Side-chain swaps in a nanobody designed against a bacterial N-acetyltransferase

The target was the bacterial enzyme 2,3,4,5-tetrahydropyridine-2,6-dicarboxylate N-acetyltransferase, and the site lay at the C-terminal end of the chain shown. All structures and binding outcomes below were computed, and none was measured experimentally.

Target sequence: MIQSLGSHCPSIDPTAFVAENATLVGKVSVGPGASVWYGAVLRADLAAIQVGAGSNIQDNCVLHLDEGMPCLVGEGVTVGHGAILHGCTIEDNCLIGMGAILLNGAVIGRDSMVGAGALITQNTVIPAGSLVLGSPAKVKRMLTPEEVESIRRSAQEYRQMAALHQVGK

Starting nanobody (119 residues, numbered sequentially rather than by an antibody scheme): QVKLEESGGGLVQAGRSLRLSCAASEHLFSLYRMGWFRQAPGKERESVAVIRIEDDGTSYADSVKGRFTISRDNAKKTLYLQMNSLKPEDTAVYYCAAISKSDRHRISWGQGTQVTVSS

Modelled complex:
């Protein structure tokens, strides 16, 4: 379901994949080559949601926000199944583990990996290149160059999968 | 997991045609989606053409629209890519891809077939 709220309509790049049962409401932008998977809910009723180029919002993710606190997803980001992003910013080339919860004002620095089920509390700023685990989450170490490259490969694989799901546009 | 085997690649002069074939180890109706991807040296593997097995809905990359046609033969368990008016920029390894109905989270890939288009 793609639904406008007043003058605020979801803006979806023609090359993006949005699953038929995903819900996009209000001021949502979905960039080139990005994908929004089955059952995901992106509700931009109080501020904007932005999904950068080549990013994937996997099955059953929830993106929401508060007034003045947009949800911003950079380029080449993987957001794992069932993650909850609420008023947070994820910089380029991050992997957000399945079931992770990111709260208002959290910032995930580029090239970072957030572990499955991690809780990123309000206003937490995670440095670039971090491995972040736990509830509440802590930076455990820096990612290796191979791990940073694996994040890029994961996003690439999701773009390939999205192309196979996108038929008859 | 379905096994895919491509054939029909080779060296061809620009402006000519090739037809690629992809033999599947399973009946095509067990598959959710099939398609052709290609990868040129130093570039990311990109989608070329995709077909929905249920109703033959198709999608093509802009760079191949009007020149390439995806099709299938259910009796032969085979996917085809007819490539007409080939250009040097079509030079790549071409891969058959499929998603089975029983495992929608994993792409099955063939080993690829080289297509080289000389000017």
């Amino acid at each position: 379901m793609i639904q406008s709220l007043g003058s605020h309509c979801p803006s979806i790049d023609p090359t993006a994949f949005v699953a038929e049962n995903a819900t996009l409401v209000g001021k949502v932008s979905v960039g080139p080559g990005a994908s929004v998977w089955y059952g995901a809910v992106l509700r931009a009723d109080l501020a904007a949601i932005q999904v950068g180029a080549g990013s994937n919002i996997q099955d059953n993710c929830v993106l929401h926000l508060d007034e003045g606190m947009p949800c911003l997803v950079g380029e080449g980001v993987t957001v794992g199944h069932g993650a909850i992003l609420h008023g947070c910013t994820i910089e380029d080339n991050c992997l957000i583990g399945m079931g992770a919860i990111l709260l208002n004002g959290a910032v995930i620095g580029r090239d970072s990996m957030v572990g499955a089920g991690a809780l990123i509390t309000q206003n937490t700023v995670i440095p670039a290149g971090s491995l972040v685990l736990g509830s509440p989450a802590k930076v455990k170490r820096m990612l290796t160059p191979e791990e940073v490259e694996s994040i890029r490969r994961s996003a690439q694989e999701y773009r390939q999968m999205a192309a196979l799901h996108q038929v008859g546009k | 997991q379905v096994k895919l085997e491509e054939s029909g690649g080779g060296l061809v002069q620009a402006g000519r045609s090739l037809r690629l074939s992809c033999a599947a180890s399973e009946h095509l109706f067990s598959l959710y989606r099939m398609g052709w991807f290609r990868q040129a040296p130093g570039k990311e593997r990109e989608s070329v053409a995709v077909i929905r097995i249920e109703d033959d809905g198709t999608s093509y990359a802009d760079s191949v629209k009007g020149r390439f046609t995806i099709s299938r033969d259910n009796a032969k368990k085979t996917l085809y890519l007819q490539m007409n008016s080939l250009k040097p920029e079509d030079t790549a390894v071409y891969y058959c891809a499929a998603i089975s109905k029983s495992d929608r989270h994993r792409i099955s890939w063939g080993q690829g077939t080289q297509v080289t288009v000389s000017s």

The site comprised helical residues Gln156, Arg159, Gln160, Met161, Ala163, Leu164 and His165, followed by Val167 and Gly168 in a loop. Residues numbered 156 and above belong to the target, and all lower numbers below refer to the binder. Each candidate was built on and compared with the baseline, the best design up to that point, which was initially the starting nanobody.

With R33L/V50W/R52W, the binder was predicted to bind the target far less readily. Arg33 in CDR1 had lain against Leu164 and hydrogen-bonded to its backbone. In CDR2, Val50 had contacted Leu164 and Val167, and Arg52 had rested on Val167. The candidate could not be placed reliably. Leucine cannot make the side-chain hydrogen bond, and two tryptophans may have crowded the site, but these effects were not separable.

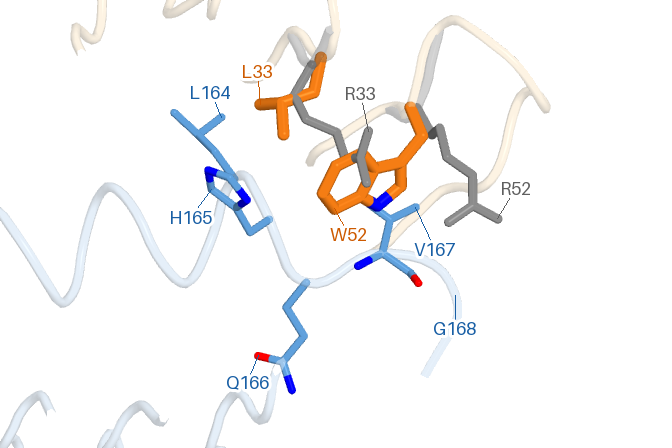
R52W and R33L laid onto the earlier pose near target Leu164 to Gly168, with old side chains gray, new ones orange and target residues blue. Each close-up shows one of several predicted models, with close polar atoms joined by dashes; a bond that most other predictions lack is treated as absent in the text.

The M34L/A97Y variant was predicted to be much less able to bind. Met34 in CDR1 had only grazed Leu164, whereas Ala97 in CDR3 had sat directly against it. No dependable complex emerged. A tyrosine ring may not have fitted where a methyl group met the target, although Met34 usually points into a nanobody's core and its replacement could also have mattered.

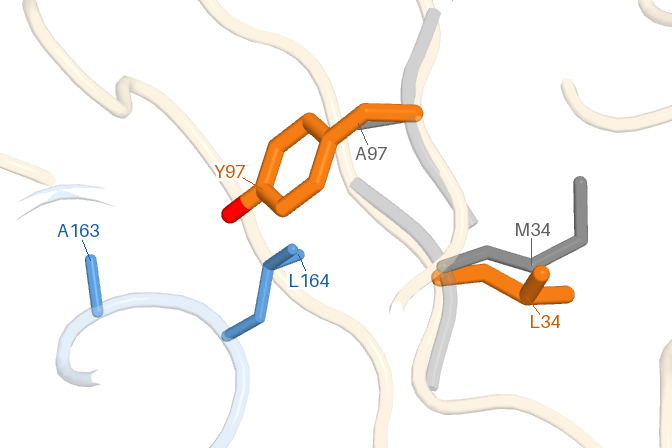
A97Y and M34L laid onto the earlier pose beside target Ala163 and Leu164.

When I99L/I107S was made, modelled binding became far worse. Both CDR3 isoleucines had contacted Met161 and Leu164, with Ile107 also reaching Gln160, and the candidate's orientation was uncertain. Leucine preserves size and hydrophobicity while serine preserves neither, so position 107 was the likelier cause.

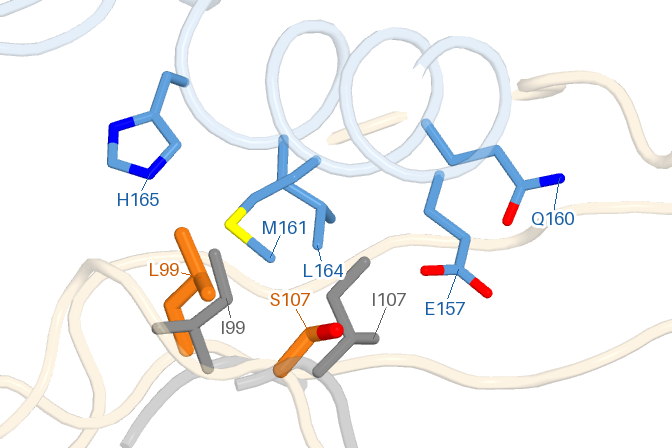
I99L and I107S with target Gln160, Met161, Leu164 and His165.

The computed interaction with the T58D/S59Q variant suffered greatly. In CDR2, Thr58 had formed a backbone-to-backbone hydrogen bond with Gly168, and Ser59 had brushed Gln166, Val167 and Gly168. No trustworthy pose was found. Aspartate could in principle keep a backbone bond, so the old contacts did not readily explain the result.

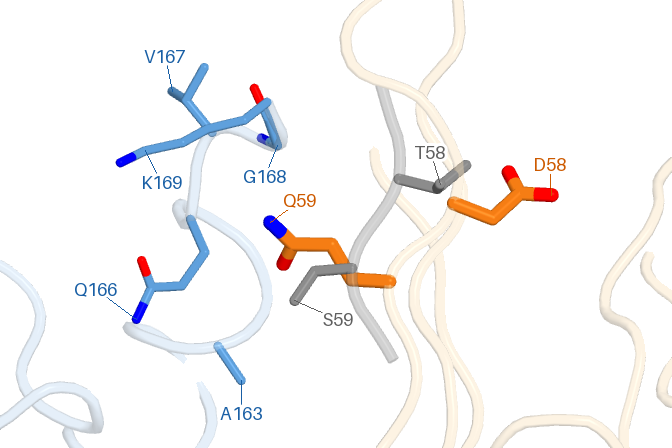
S59Q and T58D with target Gln166, Val167, Gly168 and Lys169.

In silico, the affinity of the Y32I/I99L variant improved over the baseline. Tyr32 in CDR1 had leaned on His165, but Ile32 made no consistent contact with the target. Leu99 met Met161 and Leu164 just as isoleucine had. The contacts did not account for the gain, though they suggested that the His165 contact was dispensable. This tolerance of Leu99 also pointed to I107S in the earlier loss. Both swaps entered the baseline.

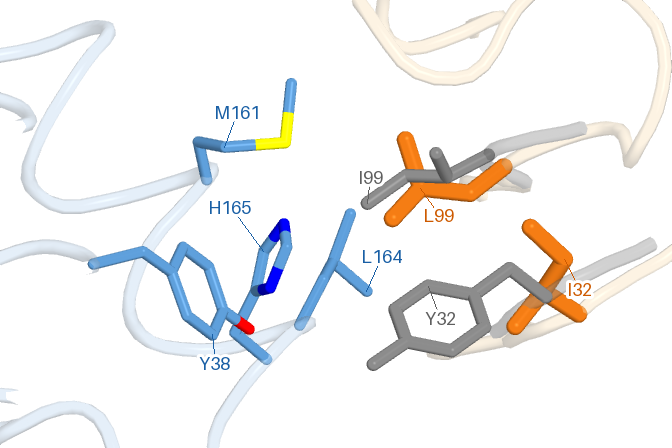
I99L and Y32I with target Met161, Leu164 and His165.

The V50P/R104P form was predicted to grip the target more tightly. Pro50 kept valine's contacts with Leu164 and Val167 and added Ala163, while position 104 in CDR3 only skimmed Met161 before and after. The compact proline ring may have suited this nonpolar patch, or Pro104 may have stiffened its loop. Both swaps were carried forward.

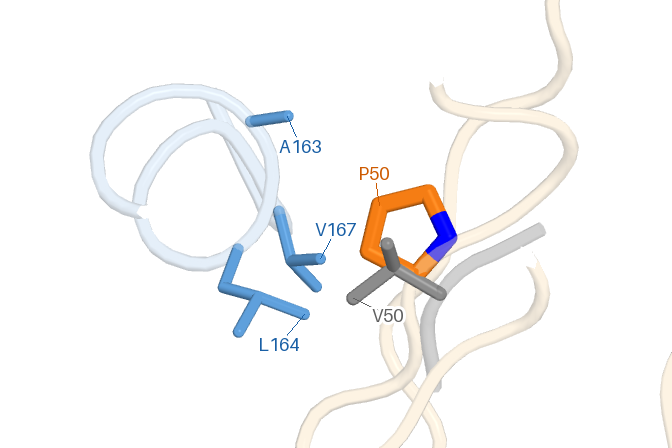
V50P with target Ala163, Leu164 and Val167.

With P50T/T58S, the binder was expected to bind about as readily as before. Thr50 gave up Ala163 but still met Leu164 and Val167. Thr58, which in this baseline no longer bonded to Gly168, had only glanced off Val167, and serine did likewise. Threonine's valine-like shape apparently sufficed, and the Ala163 contact seemed to matter little. The baseline was unchanged.

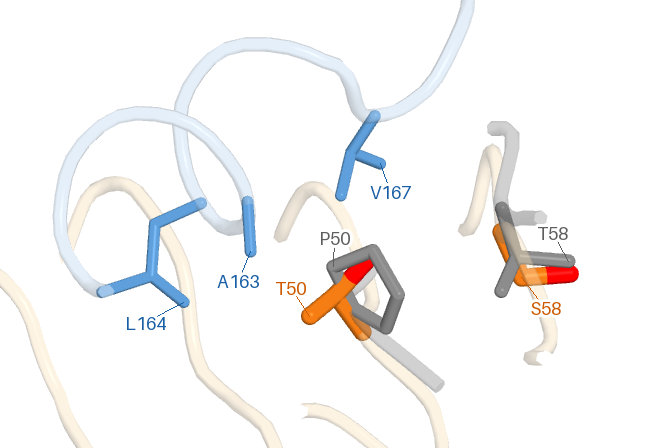
P50T and T58S with target Ala163, Leu164 and Val167.

The G35F/P50I variant was computed to leave the binder far less able to bind. Gly35 in CDR1 had been in slight contact with Leu164, and Pro50 had covered Ala163, Leu164 and Val167. The binder found no settled position. Isoleucine is only a little larger than the valine and threonine already tolerated, so the more probable culprit was a phenyl ring filling space needed by Leu164.

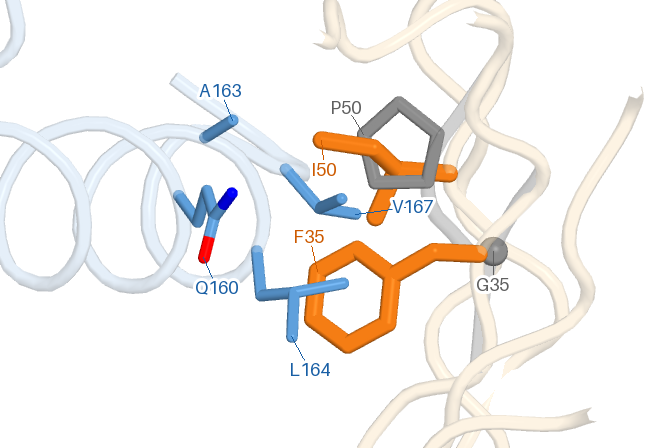
P50I and G35F laid onto the earlier pose near target Ala163, Leu164 and Val167.

When R52F/G57S was introduced, predicted binding was much worse. Arg52 had lain along Val167, which Gly57 in CDR2 scarcely reached, and no reliable arrangement was obtained. A rigid ring may have been a poor substitute for arginine's long, flexible chain, although losing glycine could also have strained CDR2.

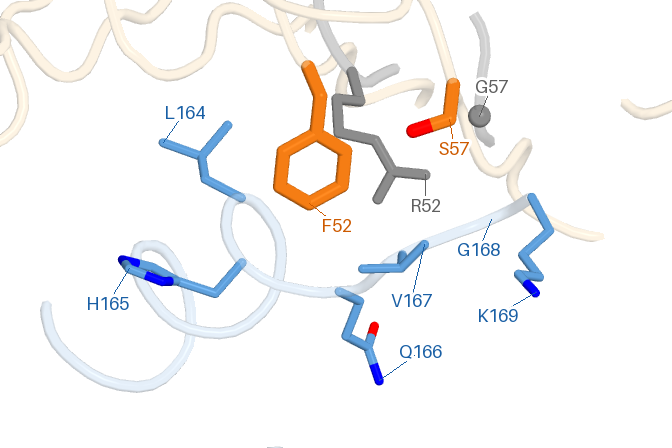
R52F and G57S with target Leu164 to Lys169.

The modelled interaction with the R52K/I107V variant suffered severely. Arg52 had contacted Val167, and Ile107 had spanned Gln160, Met161 and Leu164. Although both swaps were conservative, the complex could not be modelled with confidence. Lysine keeps the charge but lacks the guanidinium group, and valine is one carbon smaller than isoleucine, so at least one position seemed to need a close match.

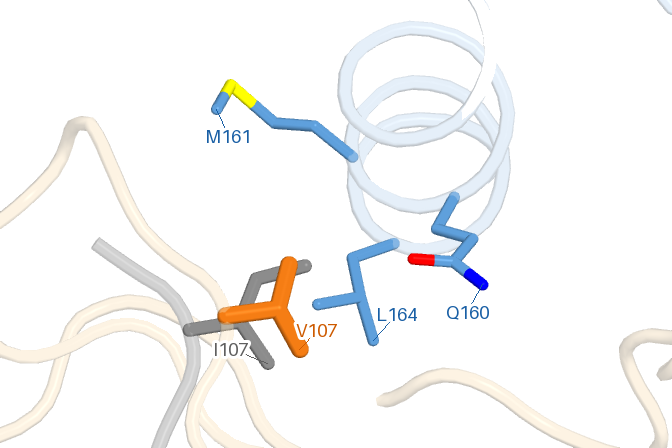
I107V with target Gln160, Met161 and Leu164.

The computed affinity of the R33V/P50V/G57I variant rose above that of the baseline. Val33 kept the side-chain contact with Leu164 but lost arginine's hydrogen bond to its backbone. The restored Val50 met Leu164 and Val167 but not Ala163, and Ile57 lightly touched Gly168 as well as Val167. The unchanged Arg52 now hydrogen-bonded to the backbone of Val167. A better-seated Arg52 or a more nonpolar surface around Leu164 might have helped, but no single swap could be credited. All three joined the baseline.

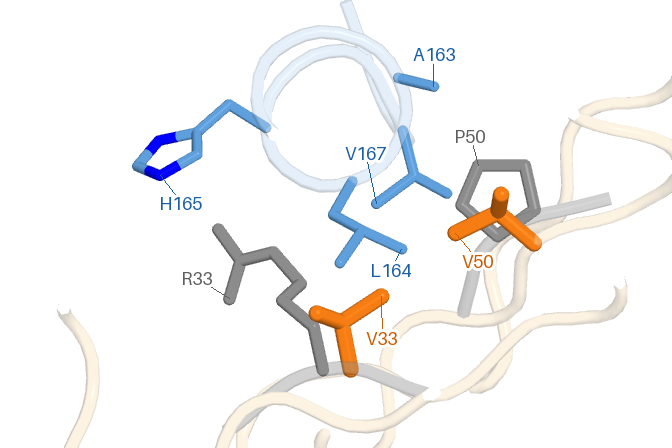
P50V and R33V with target Ala163, Leu164, His165 and Val167.

The R52E/L99F/I107T form was predicted to grip far less tightly. Arg52 had both bonded to and rested on Val167, while Leu99 and Ile107 had shared Met161 and Leu164. The candidate lacked a credible pose. Glutamate cannot donate a hydrogen bond to a backbone carbonyl, and the bulkier Phe99 and more polar Thr107 may have spoiled the fit against the helix.

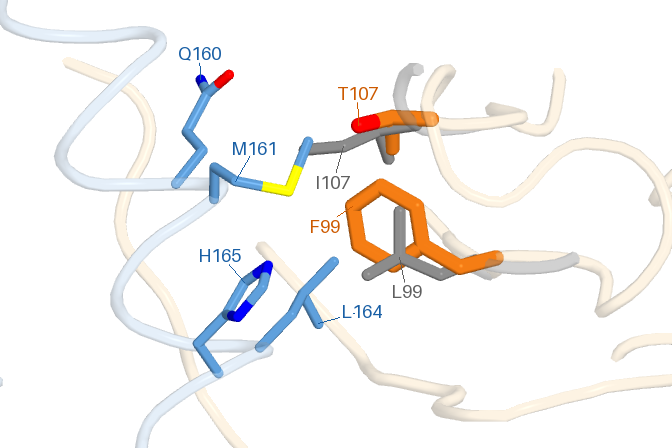
L99F and I107T laid onto the earlier pose near target Gln160, Met161, Leu164 and His165.

With R52W/R106W/I107F, the binder was expected to bind much less readily. Aromatic rings replaced Arg52 at Val167, Ile107 at Gln160, Met161 and Leu164, and Arg106, a CDR3 residue only marginally in touch with Met161. The placement became unreliable. Added hydrophobic bulk was apparently no substitute for shape or for the Arg52 hydrogen bond.

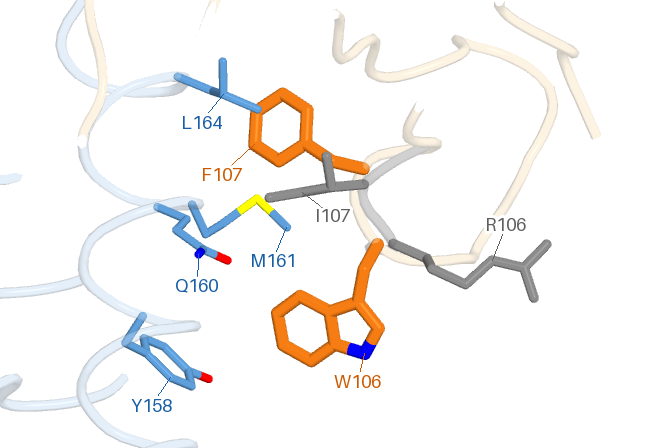
I107F and R106W laid onto the earlier pose near target Gln160, Met161 and Leu164.

The V50N/R52S variant was predicted to be far less able to bind. Here a pose was retained. Asn50 still met Val167 but lost Leu164, while Ser52 lost the backbone hydrogen bond and only grazed Val167. Val33 gained contact with Val167, evidently without compensating. The short polar side chains probably left both hydrophobic target residues less well covered.

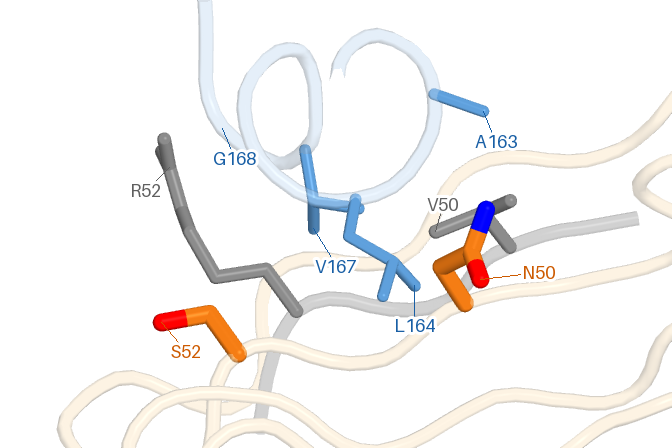
V50N and R52S with target Ala163, Leu164, Val167 and Gly168.

When R52F/H105T/I107T was made, computed binding worsened sharply, and no dependable pose remained. His105 in CDR3 had only skirted Met161, so the other swaps were the likelier causes. Phenylalanine could not reproduce the Arg52 hydrogen bond to Val167, and threonine offered less nonpolar surface than Ile107 had to Gln160, Met161 and Leu164.

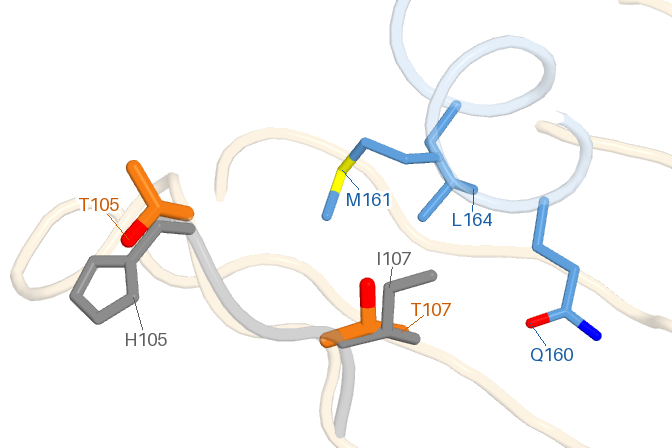
I107T and H105T laid onto the earlier pose near target Gln160, Met161 and Leu164.

The predicted interaction with the V33E/I51L variant suffered heavily. Val33 had rested on Leu164, while Ile51 in CDR2 had made only passing contact with Val167. The binder's position was poorly defined. A carboxylate beside Leu164 would plausibly be costly to bury, whereas arginine could bond to the backbone there. Leu51 might also have shifted the neighboring Val50 and Arg52.

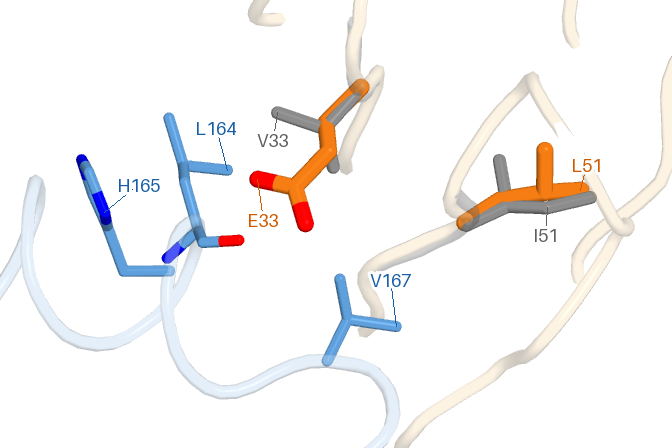
V33E and I51L laid onto the earlier pose near target Leu164, His165 and Val167.

In silico, the affinity of the R52F/R106I variant fell far below the baseline, and no reliable complex formed. Arg106 had been peripheral at Met161, whereas Arg52 had supplied both a hydrogen bond and close contact at Val167. R52F had now accompanied a large decline with each of its different partners, which implicated it, although it was never tested alone.

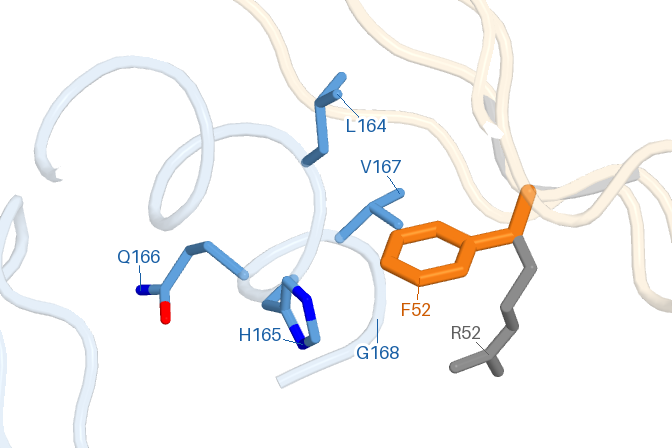
R52F laid onto the earlier pose near target Leu164 to Gly168.

The best design overall was the baseline reached with R33V/P50V/G57I. It differed from the start by Y32I/R33V/G57I/I99L/R104P and was predicted to bind far better, although confidence in its modelled interface was only moderate.

Final nanobody: QVKLEESGGGLVQAGRSLRLSCAASEHLFSLIVMGWFRQAPGKERESVAVIRIEDDITSYADSVKGRFTISRDNAKKTLYLQMNSLKPEDTAVYYCAALSKSDPHRISWGQGTQVTVSS

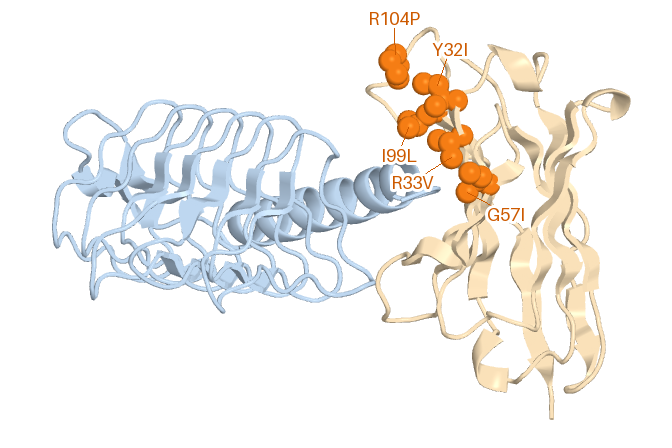
The whole final complex, with the target pale blue, the binder pale orange and side chains that differ from the start shown as orange spheres.

The predictions favored a close-fitting, mostly nonpolar surface around target Leu164, formed by binder Val33, Phe37, Val50, Leu99 and Ile107. Leu99 and Ile107 also covered Met161, and Ile107 joined the framework residues Phe37 and Trp109 against Gln160. Framework Glu44 touched Gln156, though its initial salt bridge with Arg159 was absent from the final model. These framework positions were never varied. At the other end, Val50, Arg52 and Ser59 met Val167, with Arg52 bonding to its backbone.

The favored side chains were arginine at 52, isoleucine at 107, leucine or isoleucine at 99, valine at 33, and a compact valine, proline or threonine at 50. Every candidate that replaced Arg52 or Ile107 fared far worse, even with a similar residue, though always alongside other swaps. The predictions also argued against aromatic bulk near Leu164 at 35, 50, 97 or 99, an acidic residue at 33, and asparagine at 50, with the same caveat that none was tested alone.